Mutating a nanobody against a charged helical surface of a bacterial dehydratase

A surface that mixes charged and nonpolar side chains poses a chemical problem: a binder must cover the nonpolar groups without stranding the charges, which give up water when buried and need new partners. The site studied here, on a putative bacterial pterin-4-alpha-carbinolamine dehydratase, was of this kind, with acidic residues and arginines lying among leucines, alanines and a glycine, mostly on helices. All structures and binding effects described here were computed rather than measured, and they may be mistaken.

The target sequence was: MATLSEAELQEGLERLAGWQVVEGRLEKTFAFKTYPEGVAFAVKVALLAERTDHHPDSLEVRWGQVRVAYVTHSAGGITRLDLEAAAQVDALV

The starting nanobody sequence was: DVQLQESGGGSVQAGGSLTLSCTASGLTFNSPVMGWYRQAPGKERELIATILIGGLANYKDSVQGRFIITRDNTGDNTKSTVTLQMNRLKPEDTAVYYCNTYTFRTGTHTWGQGTRVTVSS

Predicted starting complex, target first:
Amino acid sequence: MATLSEAELQEGLERLAGWQVVEGRLEKTFAFKTYPEGVAFAVKVALLAERTDHHPDSLEVRWGQVRVAYVTHSAGGITRLDLEAAAQVDALV
Amino acid sequence: DVQLQESGGGSVQAGGSLTLSCTASGLTFNSPVMGWYRQAPGKERELIATILIGGLANYKDSVQGRFIITRDNTGDNTKSTVTLQMNRLKPEDTAVYYCNTYTFRTGTHTWGQGTRVTVSS
């Protein structure tokens, strides 16, 4: 999978809400009223990653927040797989 | 094959409201982003609103707060109906409105035939 051009990345980002590029990774922080809701969401993200064979670069559970970050290390950057994963994660909320 | 059918266009006076509808069929498991573009006379087609399968929406600044996009999916996610409620319409909103799907994995677009919206002052 090829690393996205700046234009391709921007096109994908326009169709997502709350995802940003931070230090070369596609990231979003999700807020939850309770810690168990965040844990349950993180489990859904992990299971999605196993089903699709594309894992977050990081998946961080904090009190009331979960931060999800994607990048495709084998490509050296953000790819369409990362954009697709972001959209799939948003559908888990 | 993804198929889109639009409806709801027409004429309205400034300040009025219209609701556009788009029925999509032939959607895949990774159901594409749906959205609305518009093309005013002499202008390029522009993206104005998008909505993910789960209902998360994004809007262009010029329509934020006036337009509302919603999406209803069948249980198997092979069909969707997307609605664009357009409120407080301005003459500047006059355009042909196109329903669109966009697939993240491939960057592929599918377009409707367009529905004309005319806002008179």
């Amino acid at each position: 999978m090829a690393t996205l051009s700046e234009a391709e990345l921007q096109e994908g980002l326009e169709r997502l809400a709350g995802w940003q590029v931070v230090e070369g990774r596609l990231e979003k922080t999700f807020a939850f009223k309770t810690y168990p809701e965040g844990v349950a969401f993180a489990v859904k993200v992990a299971l999605l990653a196993e089903r699709t064979d594309h894992h977050p670069d990081s998946l961080e559970v904090r009190w009331g927040q979960v931060r999800v970050a994607y990048v495709t290390h084998s490509a050296g950057g953000i790819t369409r797989l990362d954009l697709e994963a972001a959209a799939q994660v948003d559908a888990l909320v | 094959d993804v198929q889109l059918q639009e409806s709801g266009g027409g004429s309205v006076q400034a300040g009025g409201s219209l609701t556009l509808s788009c029925t999509a069929s032939g959607l895949t498991f990774n159901s594409p982003v749906m959205g609305w573009y518009r093309q005013a006379p002499g202008k390029e087609r522009e993206l104005i609103a998008t909505i993910l399968i789960g209902g998360l929406a994004n809007y262009k600044d010029s329509v934020q707060g006036r337009f509302i996009i919603t999406r209803d999916n069948t249980g198997d996610n092979t069909k969707s109906t997307v609605t664009l409620q357009m409120n407080r319409l301005k003459p500047e909103d006059t355009a042909v409105y196109y329903c669109n799907t966009y697939t993240f994995r491939t960057g592929t677009h599918t377009w409707g035939q367009g529905t004309r919206v005319t806002v008179s002052s």

Residues were numbered sequentially along each chain, not by an antibody scheme. In the starting model, the binder's CDR3 placed Y102, F104, R105 and H109 against a region including target E11, R15, R80 and E84. From CDR2, L52 and L56 lay against target D90, while T50 joined framework residues Y37 and L47 around target R15. Each trial mutated the working design, meaning the best design so far, and was compared with it.

In the first trial, G54N was predicted to improve binding. The glycine in CDR2 had made no lasting contact, whereas the asparagine hydrogen-bonded to the backbone of target D90 and rested against target A91. A short amide side chain can satisfy an exposed backbone group without adding charge, which plausibly suited this acidic part of the site. G54N entered the working design.

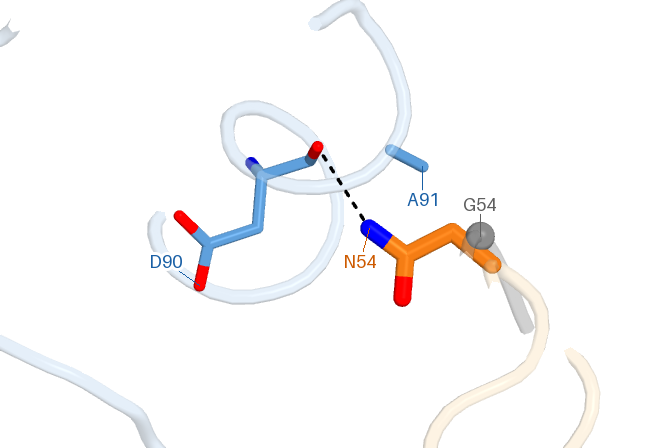
G54N beside target D90 and A91, with the old side chain in gray, the new one in orange and target residues in blue. In every panel, a dashed line is a polar contact in that particular model; the discussion ignores those that don't recur across predictions.

Next to the working design, the N30I/F104L variant was predicted to bind far worse, and no reliable complex emerged. Binder N30, in CDR1, had hydrogen-bonded to target E84 and Q88. Binder F104 had nestled among target G12, R15, L16, L83, E84 and A87, with its backbone bonded to target R80. The pair removed both a polar group and an aromatic ring, so neither mutation could be blamed alone.

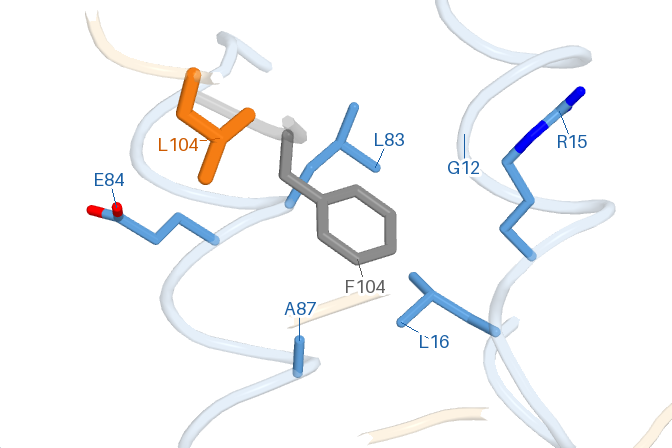
F104L, superimposed on the earlier pose, among target G12, R15, L16, L83, E84 and A87.

The F104I variant showed greatly reduced predicted binding, again without a credible binding mode. Isoleucine kept the position hydrophobic, but it is smaller than phenylalanine and branches close to the backbone. It probably could not fill the hollow that the flat ring had occupied between the target's helices.

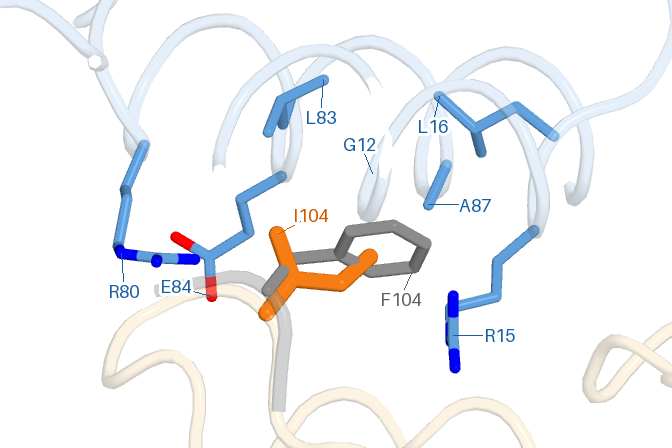
F104I with target G12, R15, L16, R80, L83, E84 and A87.

With T50E in place, predicted binding fell steeply and the placement of the nanobody became uncertain. The CDR2 threonine had only grazed target E14 and R15. Although glutamate might have paired with the arginine, it also brought extra length and a negative charge near E14, so crowding or repulsion was a reasonable explanation.

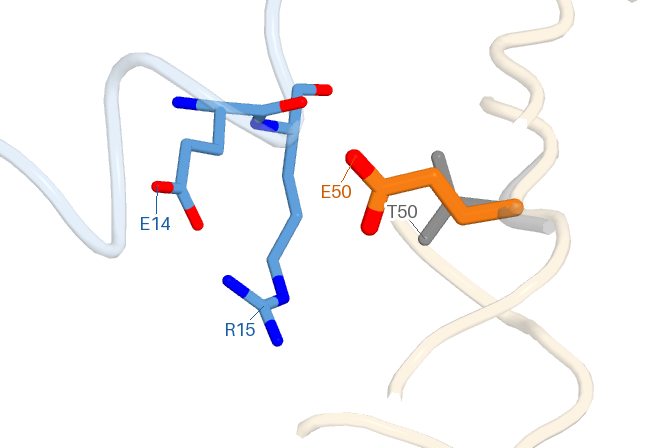
T50E, overlaid on the earlier pose, near target E14 and R15.

N30S was predicted to make little difference to binding. The asparagine's hydrogen bonds to target E84 and Q88 disappeared, and the shorter serine merely brushed E84. Those bonds therefore seemed to be worth little, perhaps because water could replace them. The working design kept N30.

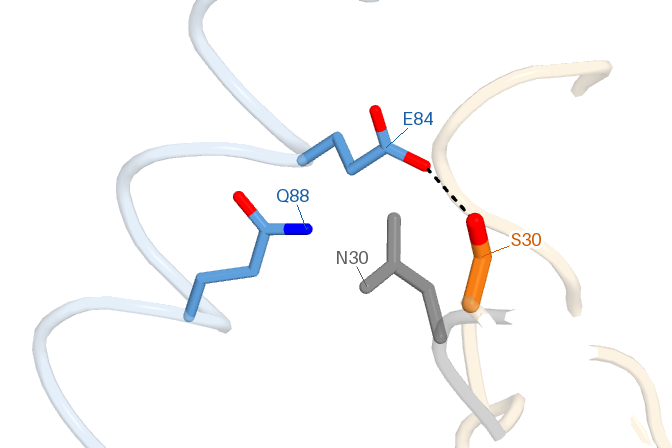
N30S beside target E84 and Q88.

Compared with the working design, the G107M variant was expected to bind worse. The CDR3 glycine had scarcely met target R80, while methionine lay against target L4, E8 and R80. However, binder Y102 and the backbone of binder F104 both lost their hydrogen bonds to R80, which bonded to the backbone of binder R105 instead. The added packing apparently did not repay this rearrangement.

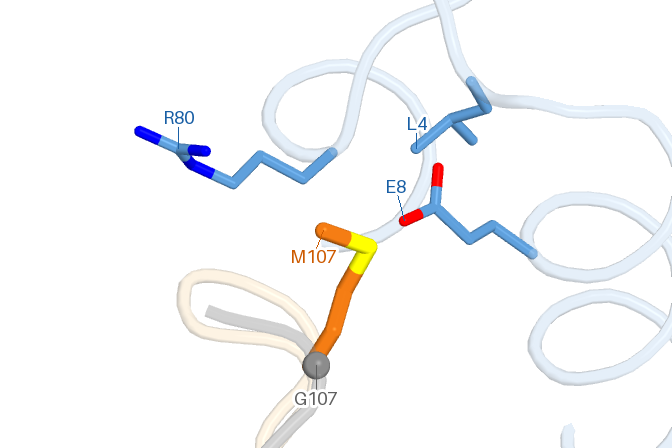
G107M with target L4, E8 and R80.

The R105K variant showed reduced predicted binding. The binder's arginine had both packed against target E84 and formed a salt bridge with it, and lysine kept only the packing. Positive charge alone was thus insufficient here, probably because the reach and broad guanidinium group of arginine matched the carboxylate better.

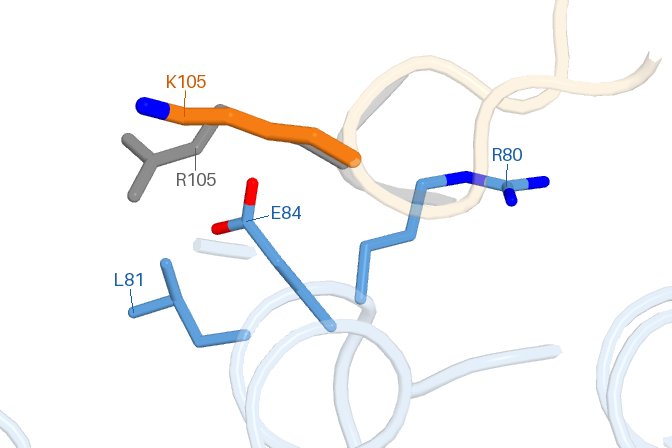
R105K near target R80, L81 and E84.

With F104Q/G107E in place, computed binding dropped sharply, and no dependable structure of the complex was obtained. A polar amide replaced the ring that had lain against target L16 and L83, and an acid replaced the glycine near target R80. Both binder positions had already proved sensitive, and their contributions could not be separated.

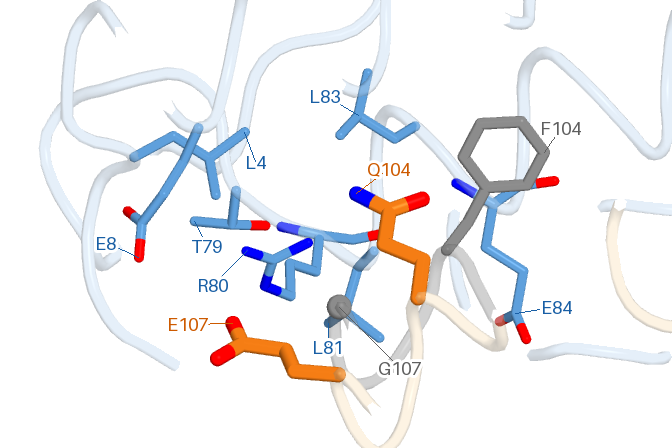
F104Q/G107E, superimposed on the earlier pose, with target L4, E8, T79, R80, L81, L83 and E84.

G107N was expected to impair binding severely, and it left no convincing pose. The glycine's marginal contact with target R80 could hardly account for so large an effect. Since methionine had also been unfavorable, CDR3 may have needed a backbone conformation at this position that glycine adopts most easily.

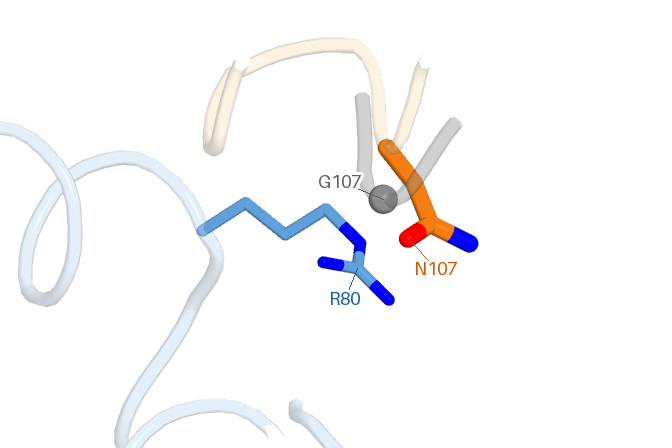
G107N beside target R80.

Set against the working design, the N30Y variant was predicted to bind about equally well. Like serine, tyrosine gave up the hydrogen bonds to target E84 and Q88 and made only glancing contact with E84. Tolerance of both a small and a large side chain suggested that binder position 30 lay at a permissive edge of the interface. The mutation was not retained.

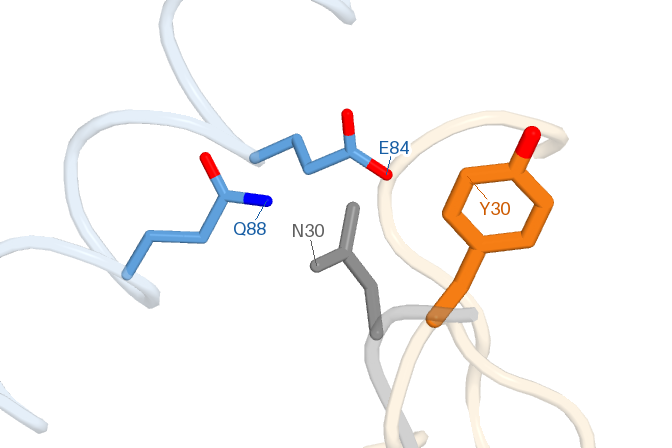
N30Y beside target E84 and Q88.

The T50Y/Y102E variant showed a large loss of predicted binding and could not be placed reliably on the target. Binder Y102 had lain against target E11 and R15 and hydrogen-bonded to target R80. Glutamate removed that ring and introduced an acid near E11, while tyrosine added bulk at binder position 50, close to target E14 and R15. Either change could have been responsible.

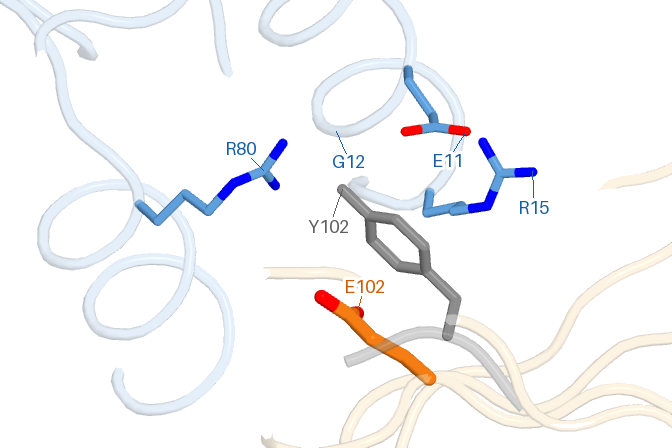
Y102E, overlaid on the earlier pose, with target E11, G12, R15 and R80.

With F104L/H109Y in place, predicted binding fell a long way, and the pose was again unresolved. Leucine replaced the ring between the target's helices, and tyrosine replaced a CDR3 histidine that had hydrogen-bonded to target E11. F104L had now appeared in two strongly unfavorable pairs, which cast suspicion on it, although it had not been tested alone.

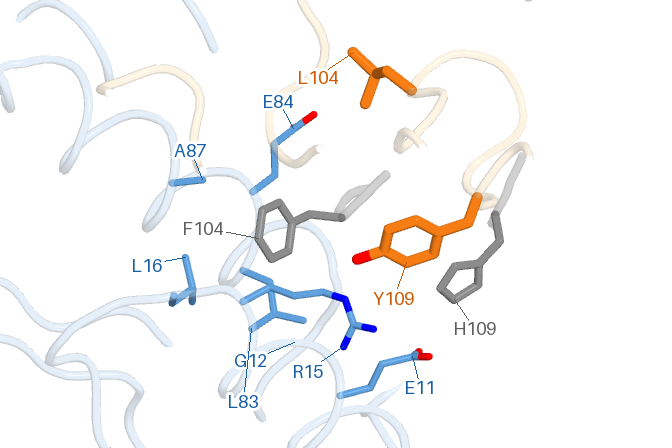
F104L/H109Y, superimposed on the earlier pose, with target E11, G12, R15, L16, L83, E84 and A87.

Y102R was predicted to weaken binding greatly, and the modelled complex was not trustworthy. Arginine could in principle have paired with target E11, but it would also have sat near target R15 and R80. The neutral tyrosine, able to pack against E11 and R15 while bonding to R80, seemed better suited to these mixed charges.

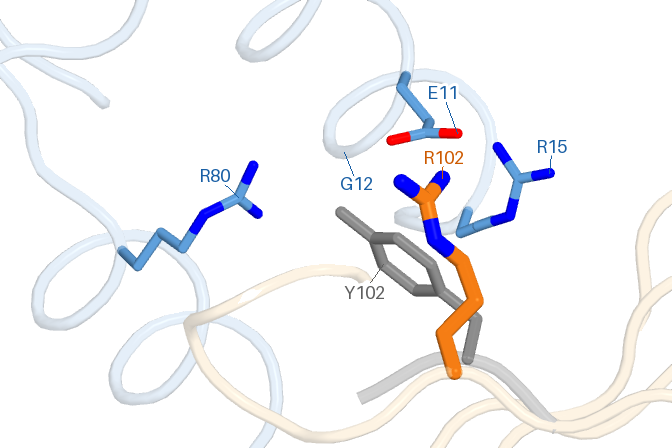
Y102R among target E11, G12, R15 and R80.

Next to the working design, the F104Y variant was computed to bind far worse, with no well-defined binding mode. The only addition was a hydroxyl at the tip of the ring. The hollow lined by target G12, L16, L83 and A87 probably offered it neither room nor a polar partner, so an aromatic ring did not by itself suffice.

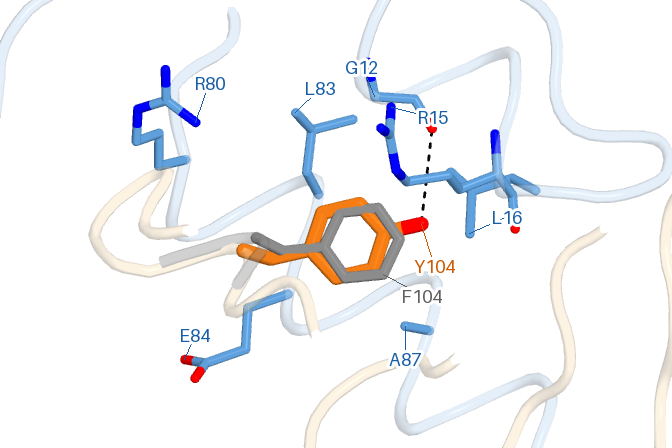
F104Y with target G12, R15, L16, R80, L83, E84 and A87.

The H109S variant showed improved predicted binding. The histidine's hydrogen bond to target E11 was lost, and serine made no persistent contact, while binder L47 in the framework gained packing against target E14. A smaller side chain may have let the nanobody settle differently, though the contacts did not establish this. H109S joined G54N in the working design.

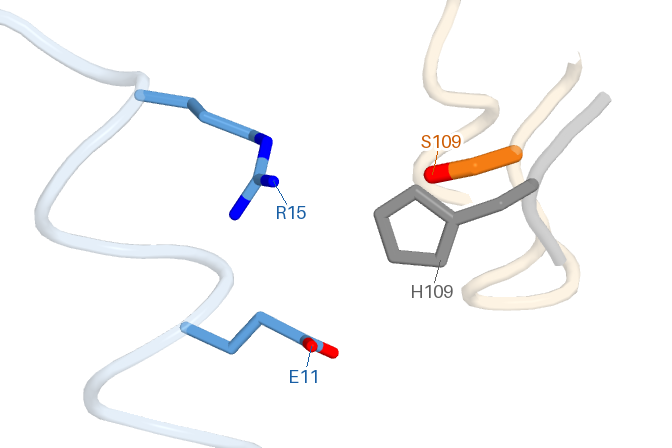
H109S near target E11 and R15.

With Y102S in place, predicted binding declined drastically and no secure pose remained. Serine preserved a hydroxyl, but lacked the ring that had covered target E11 and R15 and carried the hydroxyl out toward target R80. Together with Y102R, this suggested that the position depended on the shape and reach of tyrosine.

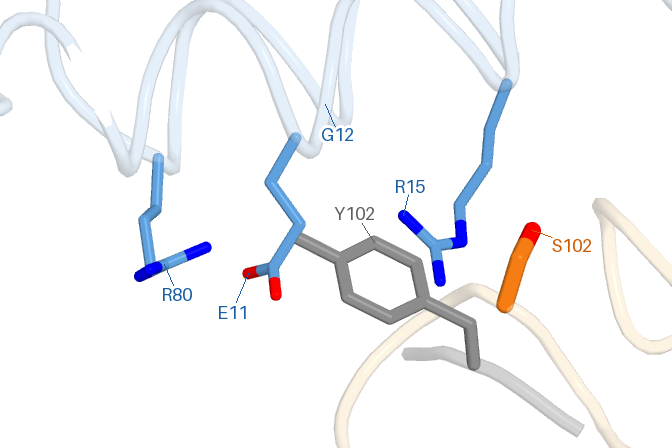
Y102S, overlaid on the earlier pose, with target E11, G12, R15 and R80.

R105Q was expected to impair binding. In the working design, the arginine now lay against target L81 as well as E84 and still formed its salt bridge with E84. Neutral glutamine retained only the packing on E84. As with lysine, the predicted decline accompanied loss of the salt bridge, supporting a real role for that interaction in the model.

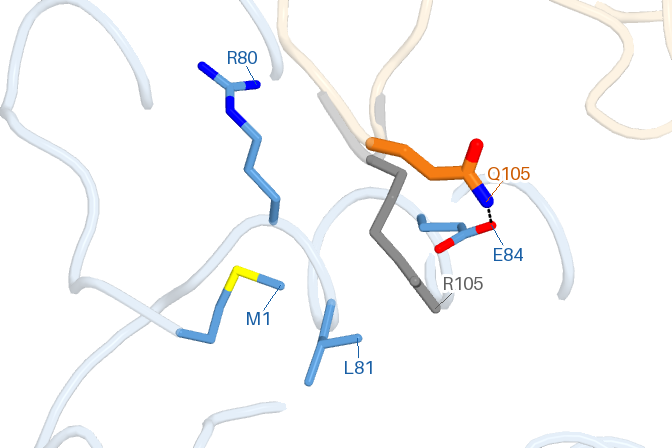
R105Q with target M1, R80, L81 and E84.

Relative to the working design, the N54M/F104W variant was predicted to bind far worse. Methionine packed against target D90 and A91 but could not make the asparagine's hydrogen bond to the D90 backbone. Tryptophan touched the same target residues as phenylalanine had. The lost bond or a strained fit of the larger ring may have contributed, but the pair left the cause open.

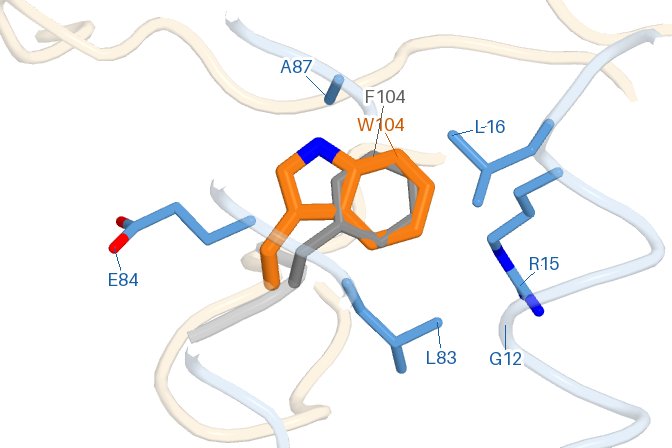
F104W among target G12, R15, L16, L83, E84 and A87.

The F29S/T103Y variant showed better predicted binding. Neither binder position, in CDR1 and CDR3 respectively, made sustained contact with the target before or after mutation, and binder N54 lost its hydrogen bond to the backbone of target D90. The contacts did not explain the gain. An indirect effect on loop shape was possible, but neither mutation could be credited separately. Both were carried forward.

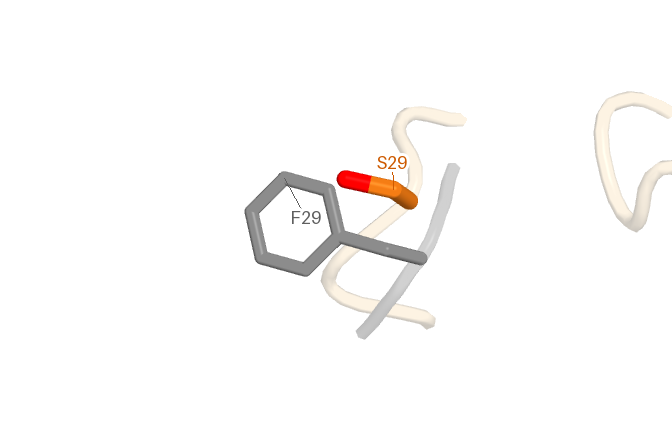
F29S, with no target residue close enough to be drawn.

The best design overall thus carried F29S/G54N/T103Y/H109S. It was predicted to bind far better than the starting nanobody, although confidence in its modelled interface was only moderate.

Its sequence was: DVQLQESGGGSVQAGGSLTLSCTASGLTSNSPVMGWYRQAPGKERELIATILINGLANYKDSVQGRFIITRDNTGDNTKSTVTLQMNRLKPEDTAVYYCNTYYFRTGTSTWGQGTRVTVSS

In this model, binder V33 and T50 packed against target R15, to which binder Y37 and N100 made hydrogen bonds. Binder N54 now bonded to the backbone of target A91, while binder L47, L56 and N58 rested against target E14, D90 and A17, respectively.

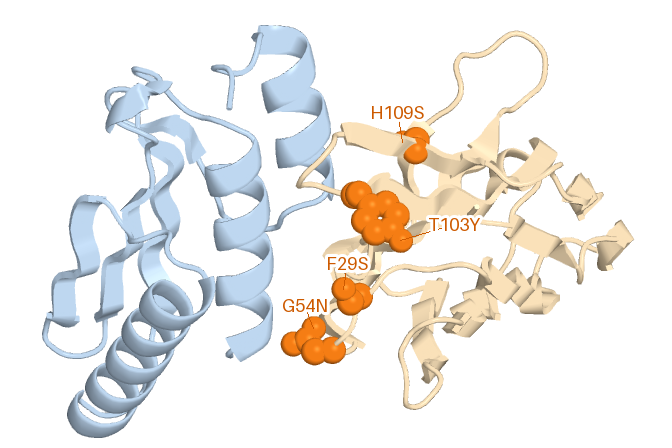
The whole final complex, with the target in pale blue, the binder in pale orange and side chains that differ from the start as orange spheres.

Taken together, the predictions favored an interface carried by CDR3. They called for phenylalanine at binder position 104, filling the largely nonpolar hollow around target G12, L16, L83 and A87; tyrosine at 102, spanning target E11, R15 and R80; and arginine at 105, paired with target E84. They also favored glycine at 107, the small threonine at 50, asparagine at 54 near the backbone of target D90 and A91, and serine over histidine at 109. Serine at 29 and tyrosine at 103 were supported only as a pair, and position 30 tolerated quite different side chains. The changes to avoid, according to the predictions, were a branched or hydroxylated replacement for F104, removal of the Y102 ring, loss of the R105 salt bridge, a side chain at 107 and glutamate at 50.